# A nanobody against high mobility group protein B2

The surface that this nanobody covers on high mobility group protein B2, from *Folsomia candida*, is built from an extended loop near the N-terminus and two helical stretches. Leucine, alanine and aromatic side chains give it nonpolar patches, with lysines and glutamates set among them, while the loop offers backbone groups for hydrogen bonding.

Target sequence: MGKNTDPDAPKRPLSAFFLFSGEMRPKIRKENPGLSLGEMGKELGKRWASIDAASKKKYEKTAAAAKLEYQEKMAKYKGTKSSPAKGRRKIE

Starting nanobody sequence: EVQLVESGGGLVQAGGSLRLSCVASGITIDNYGLAWYRQPPGNERDWVATIVGSSTLYADSVKGRFTVSRDNAKNTLYLQMNSLEPEDTATYYCWDYYNEIWGQGTLVTVSS

Folding the sequences together gives this model.
């Protein structure tokens, strides 16, 4: 099954957990060389569940800002694709 | 096909500056999640910075010295590195969060 590959469509925003995972994965790998993908996923989940509130807020704030930008761009994208007749004026 | 190609690495004196580029093809980087990582000699890759939309995140070790940005017209991600230290010596990689791919890397060597 292929993914939708419209390069003009806005990409879904990265979650707070996914941003956290990008920072933490190299640290976990250094501490535990040879973890499987499944074991890495479990360890990331554990650390996320025990993360302090201040650190969690950093990722949540970034993810929330990205989500707002996505929503704005998606609304504009859908507007240009869904209403070709809307309010358009001919210039002759 | 998605490709990321890093460039701009080289030898630089401590205290100097260098700008890295990551040219993307097969994706449009506007509103994209991209990151810079680095791999010091003999070590694992470390996270350096992430850009998603207009938001940025930086590792504590590079805050105030490194800036990530992008030029949508050139489909290019940049890493401006100032006040370089020998500890910044590494191969720098661009990372695509969505397709989970790396570039080939560009080597930065900072001499004292």
């Amino acid at each position: 099954m292929g993914k939708n590959t419209d390069p003009d469509a806005p990409k879904r925003p990265l979650s707070a957990f996914f941003l956290f995972s990008g920072e933490m994965r190299p640290k976990i790998r250094k501490e535990n060389p040879g973890l499987s993908l499944g074991e890495m996923g479990k360890e990331l989940g554990k650390r996320w569940a025990s993360i302090d509130a201040a650190s969690k807020k950093k990722y949540e704030k970034t993810a929330a800002a990205a989500k707002l930008e996505y929503q704005e761009k998606m609304a504009k994208y859908k507007g240009t694709k869904s209403s070709p007749a809307k309010g358009r004026r001919k210039i002759e | 096909e998605v490709q990321l190609v890093e460039s701009g690495g080289g030898l630089v004196q401590a205290g100097g500056s260098l700008r890295l580029s990551c040219v993307a093809s097969g994706i449009t980087i506007d509103n994209y999640g991209l990151a810079w990582y680095r791999q010091p000699p003999g070590n694992e890759r470390d996270w350096v910075a992430t850009i998603v939309g207009s938001s940025t995140l930086y590792a504590d070790s590079v805050k105030g010295r490194f800036t990530v940005s992008r030029d949508n017209a050139k489909n290019t991600l940049y890493l401006q590195m100032n006040s370089l230290e020998p500890e910044d010596t590494a191969t720098y990689y661009c990372w695509d969060y969505y397709n989970e791919i790396w570039g080939q890397g560009t080597l930065v060597t900072v001499s004292s």

All structures and outcomes here are model predictions, and experiments might show something different. Residues are numbered sequentially along each chain, not by an antibody scheme.

The starting binder meets the target with all three complementarity-determining loops (CDR1, CDR2 and CDR3) and part of its framework. Each trial mutates the working design, the best one so far, and is compared with it.

## Trial 1

Tryptophan in place of Tyr98, in CDR3, scores below the working design. The tyrosine lies against the target's Lys11 and Leu14 and forms a hydrogen bond with the backbone of Arg12. The variant cannot be placed reliably on the target, so its contacts are unknown. Tryptophan is bulkier and carries its polar group elsewhere, which may suit this stretch of loop less well.

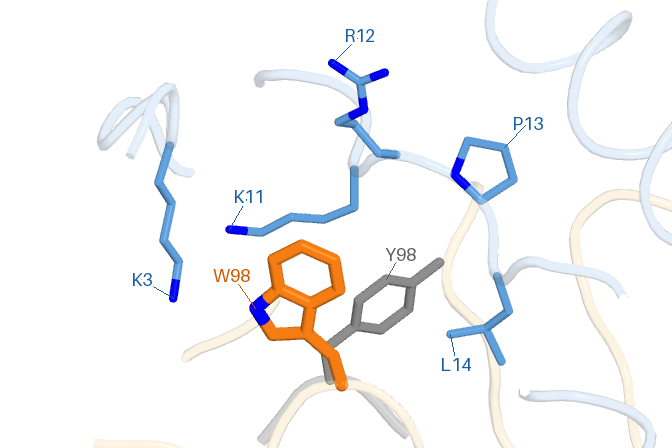
Tryptophan (orange) in place of the binder's Tyr98 (gray), with target residues including Lys11, Arg12 and Leu14 in blue. Here and below, any dashes link polar atoms that lie close in one sampled model; the discussion ignores those that don't recur across predictions.

## Trial 2

Histidine in place of Tyr97, also in CDR3, scores below the working design. The tyrosine rests on a nonpolar patch formed by the target's Leu14 and Phe18. No dependable binding mode emerges with histidine, whose more polar ring is plausibly a poorer partner for that patch.

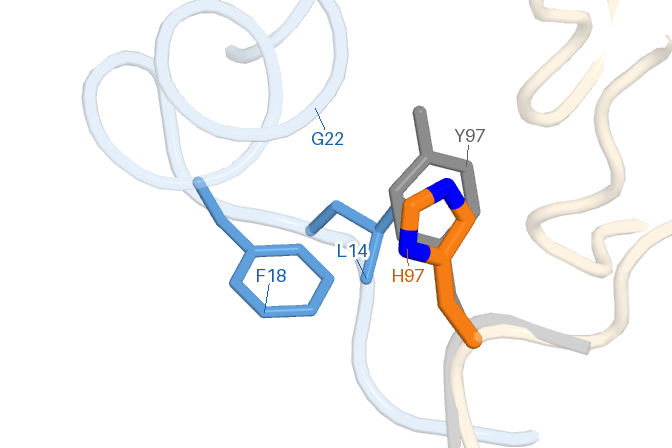
Histidine in place of the binder's Tyr97, with the target's Leu14, Phe18 and Gly22.

## Trial 3

With arginine in place of Ser55, valine in place of Tyr98 and lysine in place of Asn99, the binder scores far below the working design. Ser55, in CDR2, touches the target's Thr62, whereas Asn99, in CDR3, has no lasting contact. The variant's position is uncertain. Losing the tyrosine's ring and hydrogen bond could be costly, as could adding positive charge against a lysine-rich target, but the effects cannot be separated.

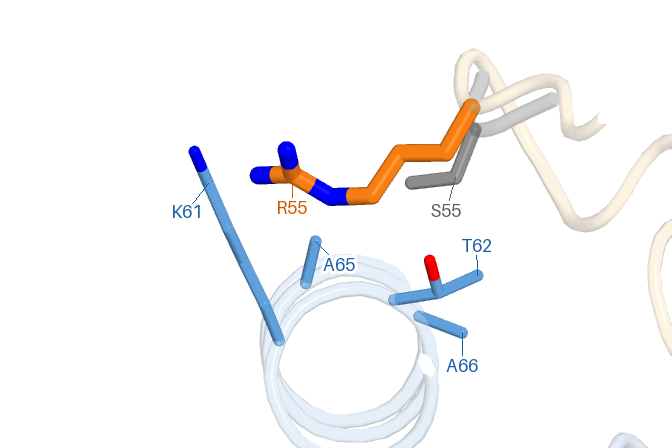
Arginine in place of the binder's Ser55, overlaid on the earlier pose, with the target's Lys61, Thr62, Ala65 and Ala66.

## Trial 4

Glycine in place of Ser55, arginine in place of Tyr97 and phenylalanine in place of Tyr98 together score far below the working design. Without a trustworthy model of the complex, only chemistry suggests why. Arginine would bring a charge to the target's Leu14 and Phe18, phenylalanine lacks the tyrosine's hydroxyl, and glycine may loosen CDR2.

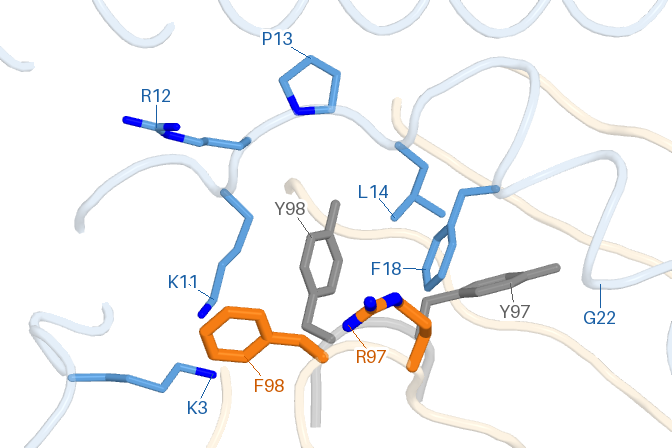
Arginine and phenylalanine in place of the binder's Tyr97 and Tyr98, overlaid on the earlier pose, with target residues including Lys11, Arg12, Leu14 and Phe18.

## Trial 5

This variant has aspartate in place of Asn31, phenylalanine in place of Tyr32 and arginine in place of Leu57, and it scores far below the working design. In CDR1, Asn31 leans on the target's Lys73 and Tyr32 on its Lys11. Leu57, in CDR2, nestles among the target's Leu19, Lys58, Tyr59 and Thr62. A charged arginine may fit badly in that partly nonpolar site, although the variant's contacts are unresolved and no single mutation can be blamed.

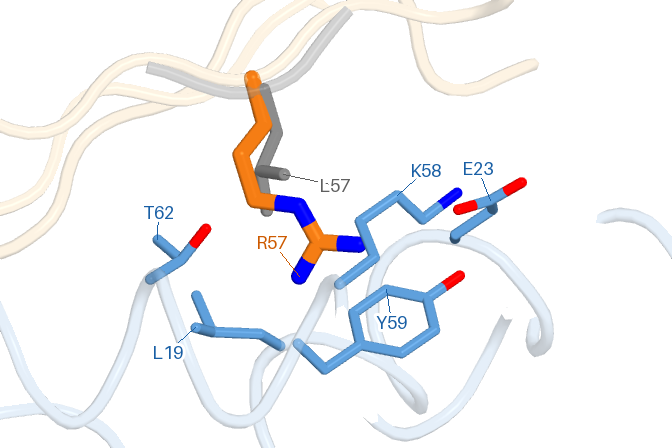
Arginine in place of the binder's Leu57, overlaid on the earlier pose, with target residues including Leu19, Lys58, Tyr59 and Thr62.

## Trial 6

Asparagine in place of Thr28, in CDR1, scores above the working design and is carried forward. Both the old and the new residue only graze the target's Pro7, at the edge of the interface, so the contacts do not explain the gain.

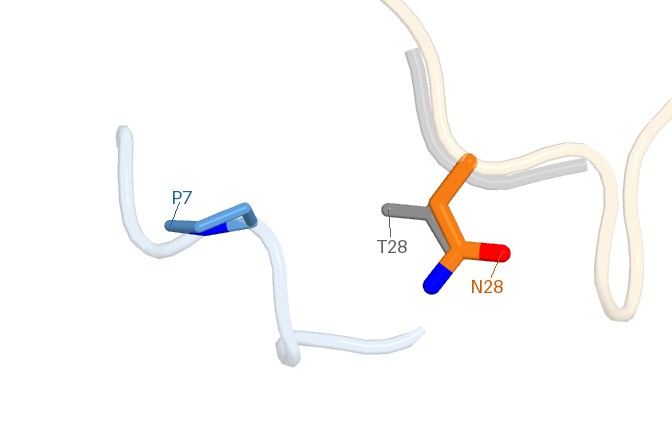
Asparagine in place of the binder's Thr28, with the target's Pro7.

## Trial 7

Arginine in place of Ser54, in CDR2, scores about level with the working design and is not kept. Serine forms hydrogen bonds to the target's Glu69 through its backbone and its side chain. Arginine retains the backbone bond and lies against the glutamate, but forms no salt bridge despite the opposite charges. The new packing may roughly offset the lost side-chain bond.

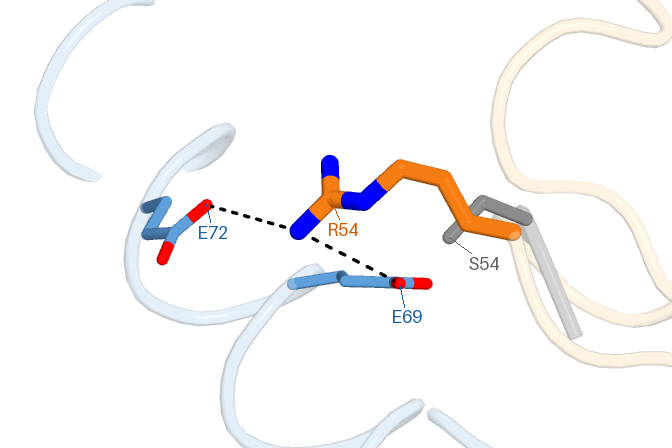
Arginine in place of the binder's Ser54, with the target's Glu69 and Glu72.

## Trial 8

Threonine in place of Tyr32, combined with serine in place of Tyr97, scores far below the working design. The first tyrosine covers the target's Lys11, and the second its Leu14 and Phe18. The variant finds no convincing position on the target. Small polar side chains probably cannot replace the nonpolar surface of the rings, though each mutation's share is unknown.

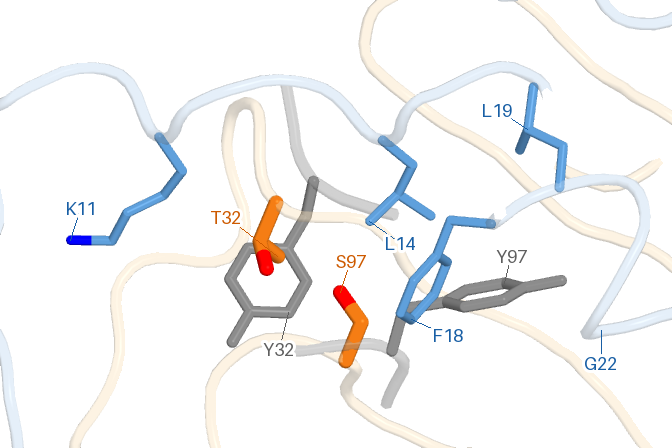
Serine and threonine in place of the binder's Tyr97 and Tyr32, with target residues including Lys11, Leu14 and Phe18.

## Trial 9

With aspartate in place of Gly53, in CDR2, the binder scores far below the working design. The glycine just brushes the target's Glu69. The aspartate cannot be located with confidence, but repulsion between its carboxylate and that of the glutamate is a reasonable inference.

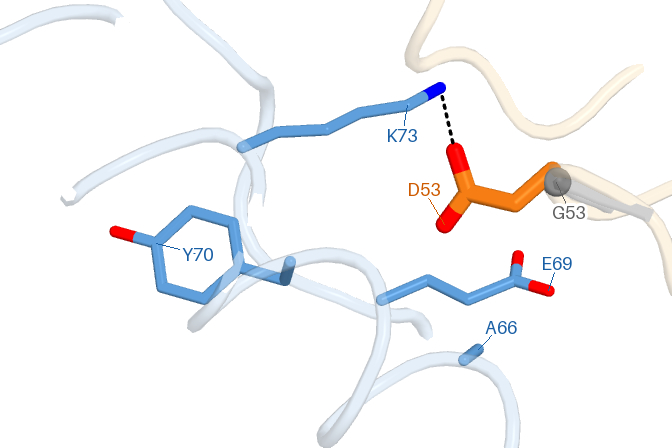
Aspartate in place of the binder's Gly53, with the target's Ala66, Glu69, Tyr70 and Lys73.

## Trial 10

Arginine in place of Ser54 and threonine in place of Leu57 together score below the working design. Before the change, Ser54 bonds to the target's Glu69 and Leu57 sits against its Lys58, Tyr59 and Thr62. Afterwards the binder docks differently, and neither position keeps a stable contact. Since the arginine alone makes little difference, suspicion falls on threonine, which is shorter and more polar than leucine.

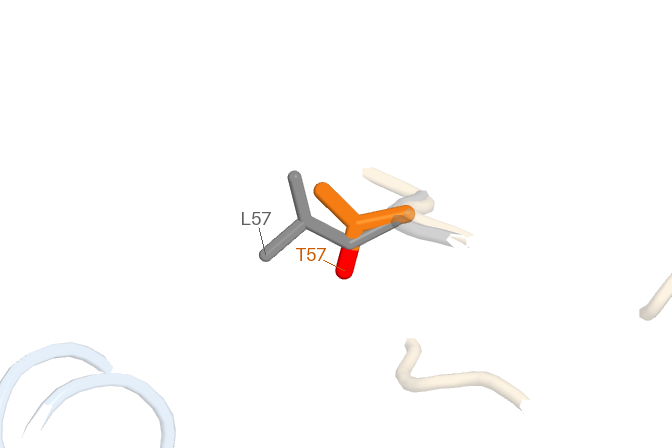
Threonine in place of the binder's Leu57, with the old binder overlaid on the new pose and no target residue near enough to draw.

## Trial 11

A variant with tryptophan in place of Asn31, tyrosine in place of Val52 and lysine in place of Ser54 scores far below the working design. The original residues meet the target's Lys73, Ala66 and Glu69, respectively, along one helix. The new arrangement is uncertain. Large aromatic rings in CDR1 and CDR2 may crowd that helix, but the lysine could also contribute.

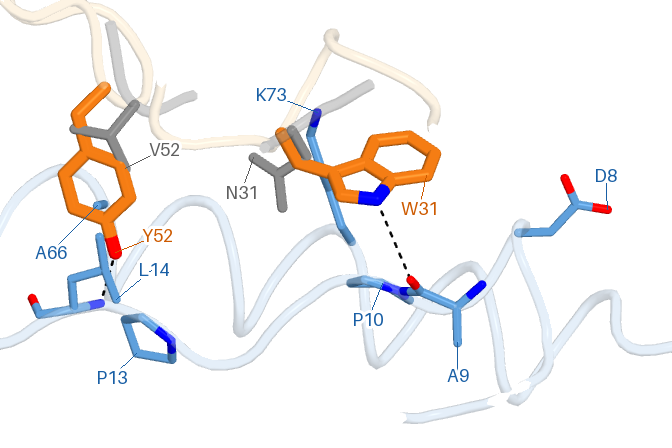
Tryptophan and tyrosine in place of the binder's Asn31 and Val52, with target residues including Pro10, Leu14, Ala66 and Lys73.

## Trial 12

Leucine in place of Gly53, isoleucine in place of Leu57 and valine in place of Tyr97 together score above the working design, and all are carried forward. Where glycine hardly reaches the target's Glu69, leucine fits against Glu69, Tyr70 and Lys73. An aromatic ring and the hydrocarbon stems of charged residues can make a good seat for an aliphatic side chain.

Isoleucine preserves the contacts with the target's Lys58, Tyr59 and Thr62, while valine reaches its Leu14 but not Phe18. CDR1 also adjusts: Asn28 settles against the target's Pro7, and Asn31 trades its packing against the target's Lys73 for contact with Ala9 and a hydrogen bond to the backbone of Asp8. This trial alone cannot apportion the credit.

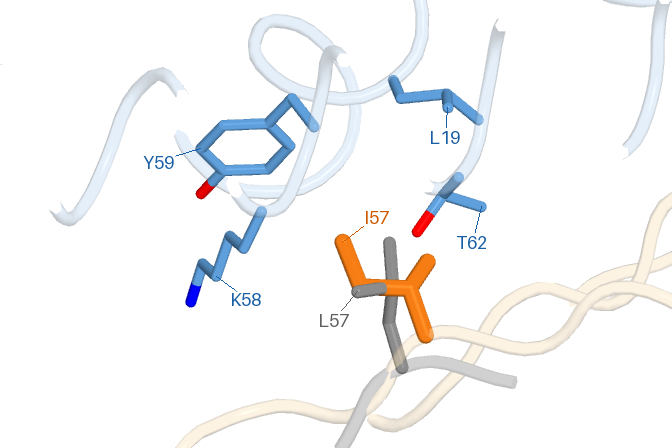
Isoleucine in place of the binder's Leu57, with the target's Leu19, Lys58, Tyr59 and Thr62.

## Trial 13

With threonine in place of Asn28 and glycine in place of Leu53, both returns to starting residues, the binder scores far below the working design. In that design Asn28 touches the target's Pro7 and hydrogen-bonds to its Asp8, while Leu53 lies against its Glu69, Tyr70 and Lys73. The variant has no well-defined placement, and either loss could be responsible.

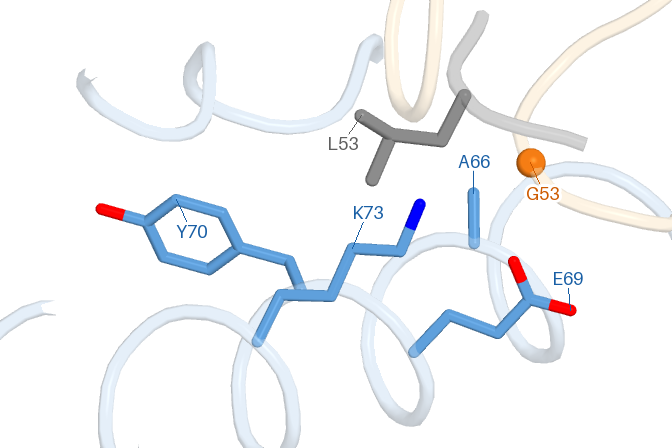
Glycine in place of the binder's Leu53, with the target's Ala66, Glu69, Tyr70 and Lys73.

## Trial 14

Glycine in place of Leu53, on its own, scores far below the working design. Contact with the target's Glu69, Tyr70 and Lys73 dwindles to a faint touch on Glu69. Farther away, the binder's Asn28 loses its packing against the target's Pro7, and its Asn31 lets go of the target's Ala9 and Asp8 backbone. This isolates Leu53 as important in the working design, and suggests that it also helps hold CDR1 against the target's loop.

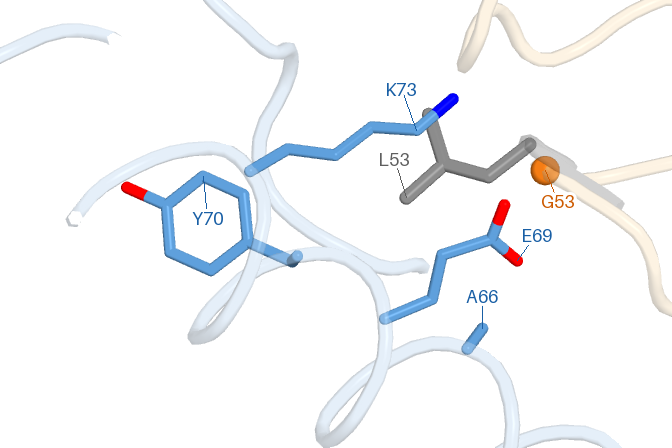
The binder's position 53 with glycine in place of leucine, beside the target's Ala66, Glu69, Tyr70 and Lys73.

## Trial 15

Alanine in place of Asp30, paired with valine in place of Leu53, scores far below the working design. Both original residues engage the target's Lys73: Asp30, in CDR1, through a salt bridge, and Leu53 through packing. The variant yields no reliable complex. Alanine cannot pair with the charge and valine has less reach than leucine, so either or both may matter.

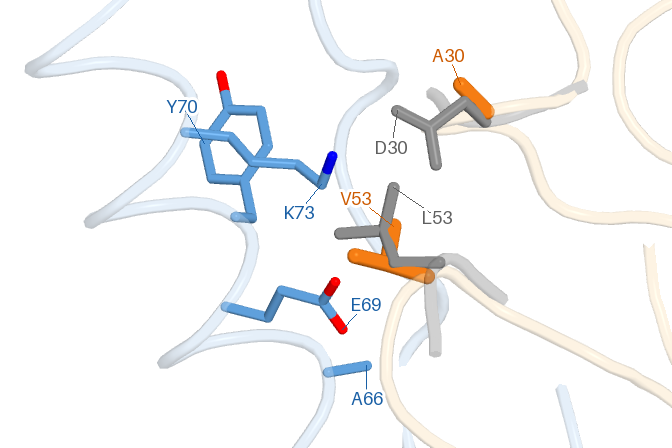
Valine and alanine in place of the binder's Leu53 and Asp30, overlaid on the earlier pose, with the target's Ala66, Glu69, Tyr70 and Lys73.

## Trial 16

The combination of glycine in place of Asn31, arginine in place of Tyr32 and phenylalanine in place of Ile57 scores far below the working design. The binder's Asn31 lies along the target's Ala9 and Pro10, with hydrogen bonds to Lys73 and to the backbone at Asp8 and Lys11. Glycine would remove the side chain's part in this network. Arginine would put a like charge by the target's Lys11, and phenylalanine may be too large beside its Lys58, Tyr59 and Thr62. These remain possibilities, since the variant's position is unclear.

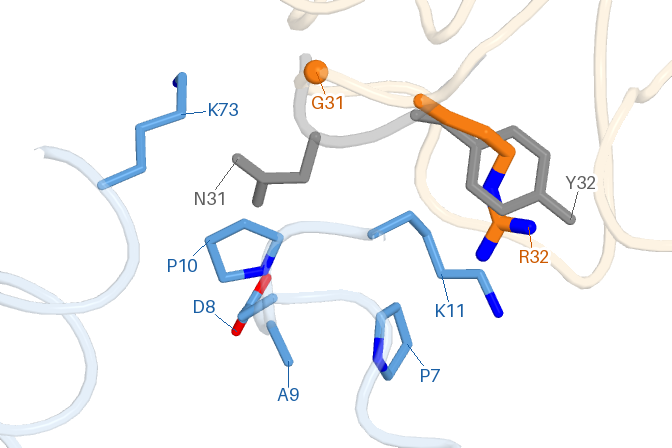
Glycine and arginine in place of the binder's Asn31 and Tyr32, overlaid on the earlier pose, with the target's Pro7 through Lys11 and Lys73.

## Trial 17

Histidine in place of Ser55 and aspartate in place of Glu100 together score above the working design, and both are kept. The serine at this stage touches the target's Ala66 and bonds to its backbone. Histidine spans the target's Ala65, Ala66 and Glu69, with hydrogen bonds to Glu69 and the Ala65 backbone. The binder's Asn31 also gains a bond to the backbone of the target's Pro7. Position 100, in CDR3, has no persistent contact before or after, so histidine is the likelier contributor, though it is not tested alone.

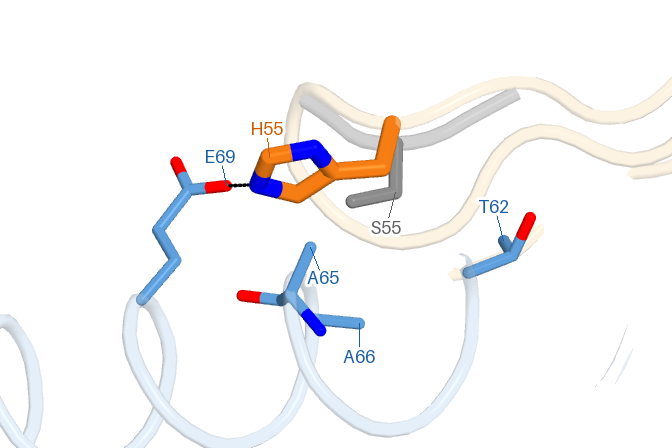
Histidine in place of the binder's Ser55, with the target's Thr62, Ala65, Ala66 and Glu69.

## What the target wants from a binder

The best design overall comes from trial 17 and differs from the start by Asn28, Leu53, His55, Ile57, Val97 and Asp100. It scores far above the starting design, and its interface is predicted with moderate confidence.

Final sequence: EVQLVESGGGLVQAGGSLRLSCVASGINIDNYGLAWYRQPPGNERDWVATIVLSHTIYADSVKGRFTVSRDNAKNTLYLQMNSLEPEDTATYYCWDVYNDIWGQGTLVTVSS

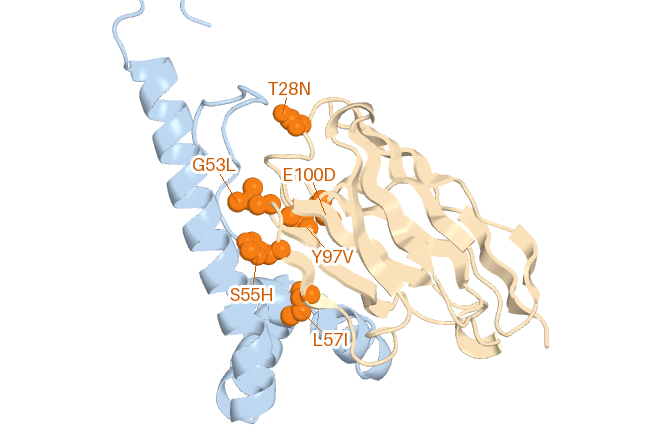
The final complex, with the target in pale blue, the binder in pale orange and the side chains that differ from the start as orange spheres.

The predictions favor aliphatic side chains against the target's helices. The clearest case is leucine at binder position 53, facing the target's Glu69, Tyr70 and Lys73. Leucine or isoleucine suits position 57, and tyrosine or valine serves at 97; in the final complex, valine reaches both Leu14 and Phe18 of the target. Nearby, the binder's Ser54 and His55 supply hydrogen bonds to the target's Glu69, and its Asp30 pairs with the target's Lys73.

Along the target's loop, the favored binder has asparagine at 28, tyrosine at 32, and Asn31 and Tyr98 bonding to the exposed backbone. Its framework adds contacts that no trial tests: Tyr37 and Trp47 lie around the target's Gly22, Glu44 meets its Lys30, and Asp60 forms a salt bridge with its Lys58.

The predictions disfavor aspartate or a return to glycine at binder position 53, histidine at 97 and tryptophan at 98. With less certainty, because the mutations come in groups, they also argue against polar or charged residues at 57 and 97, bulky rings at 31, 52 and 57, and loss of the acid at 30.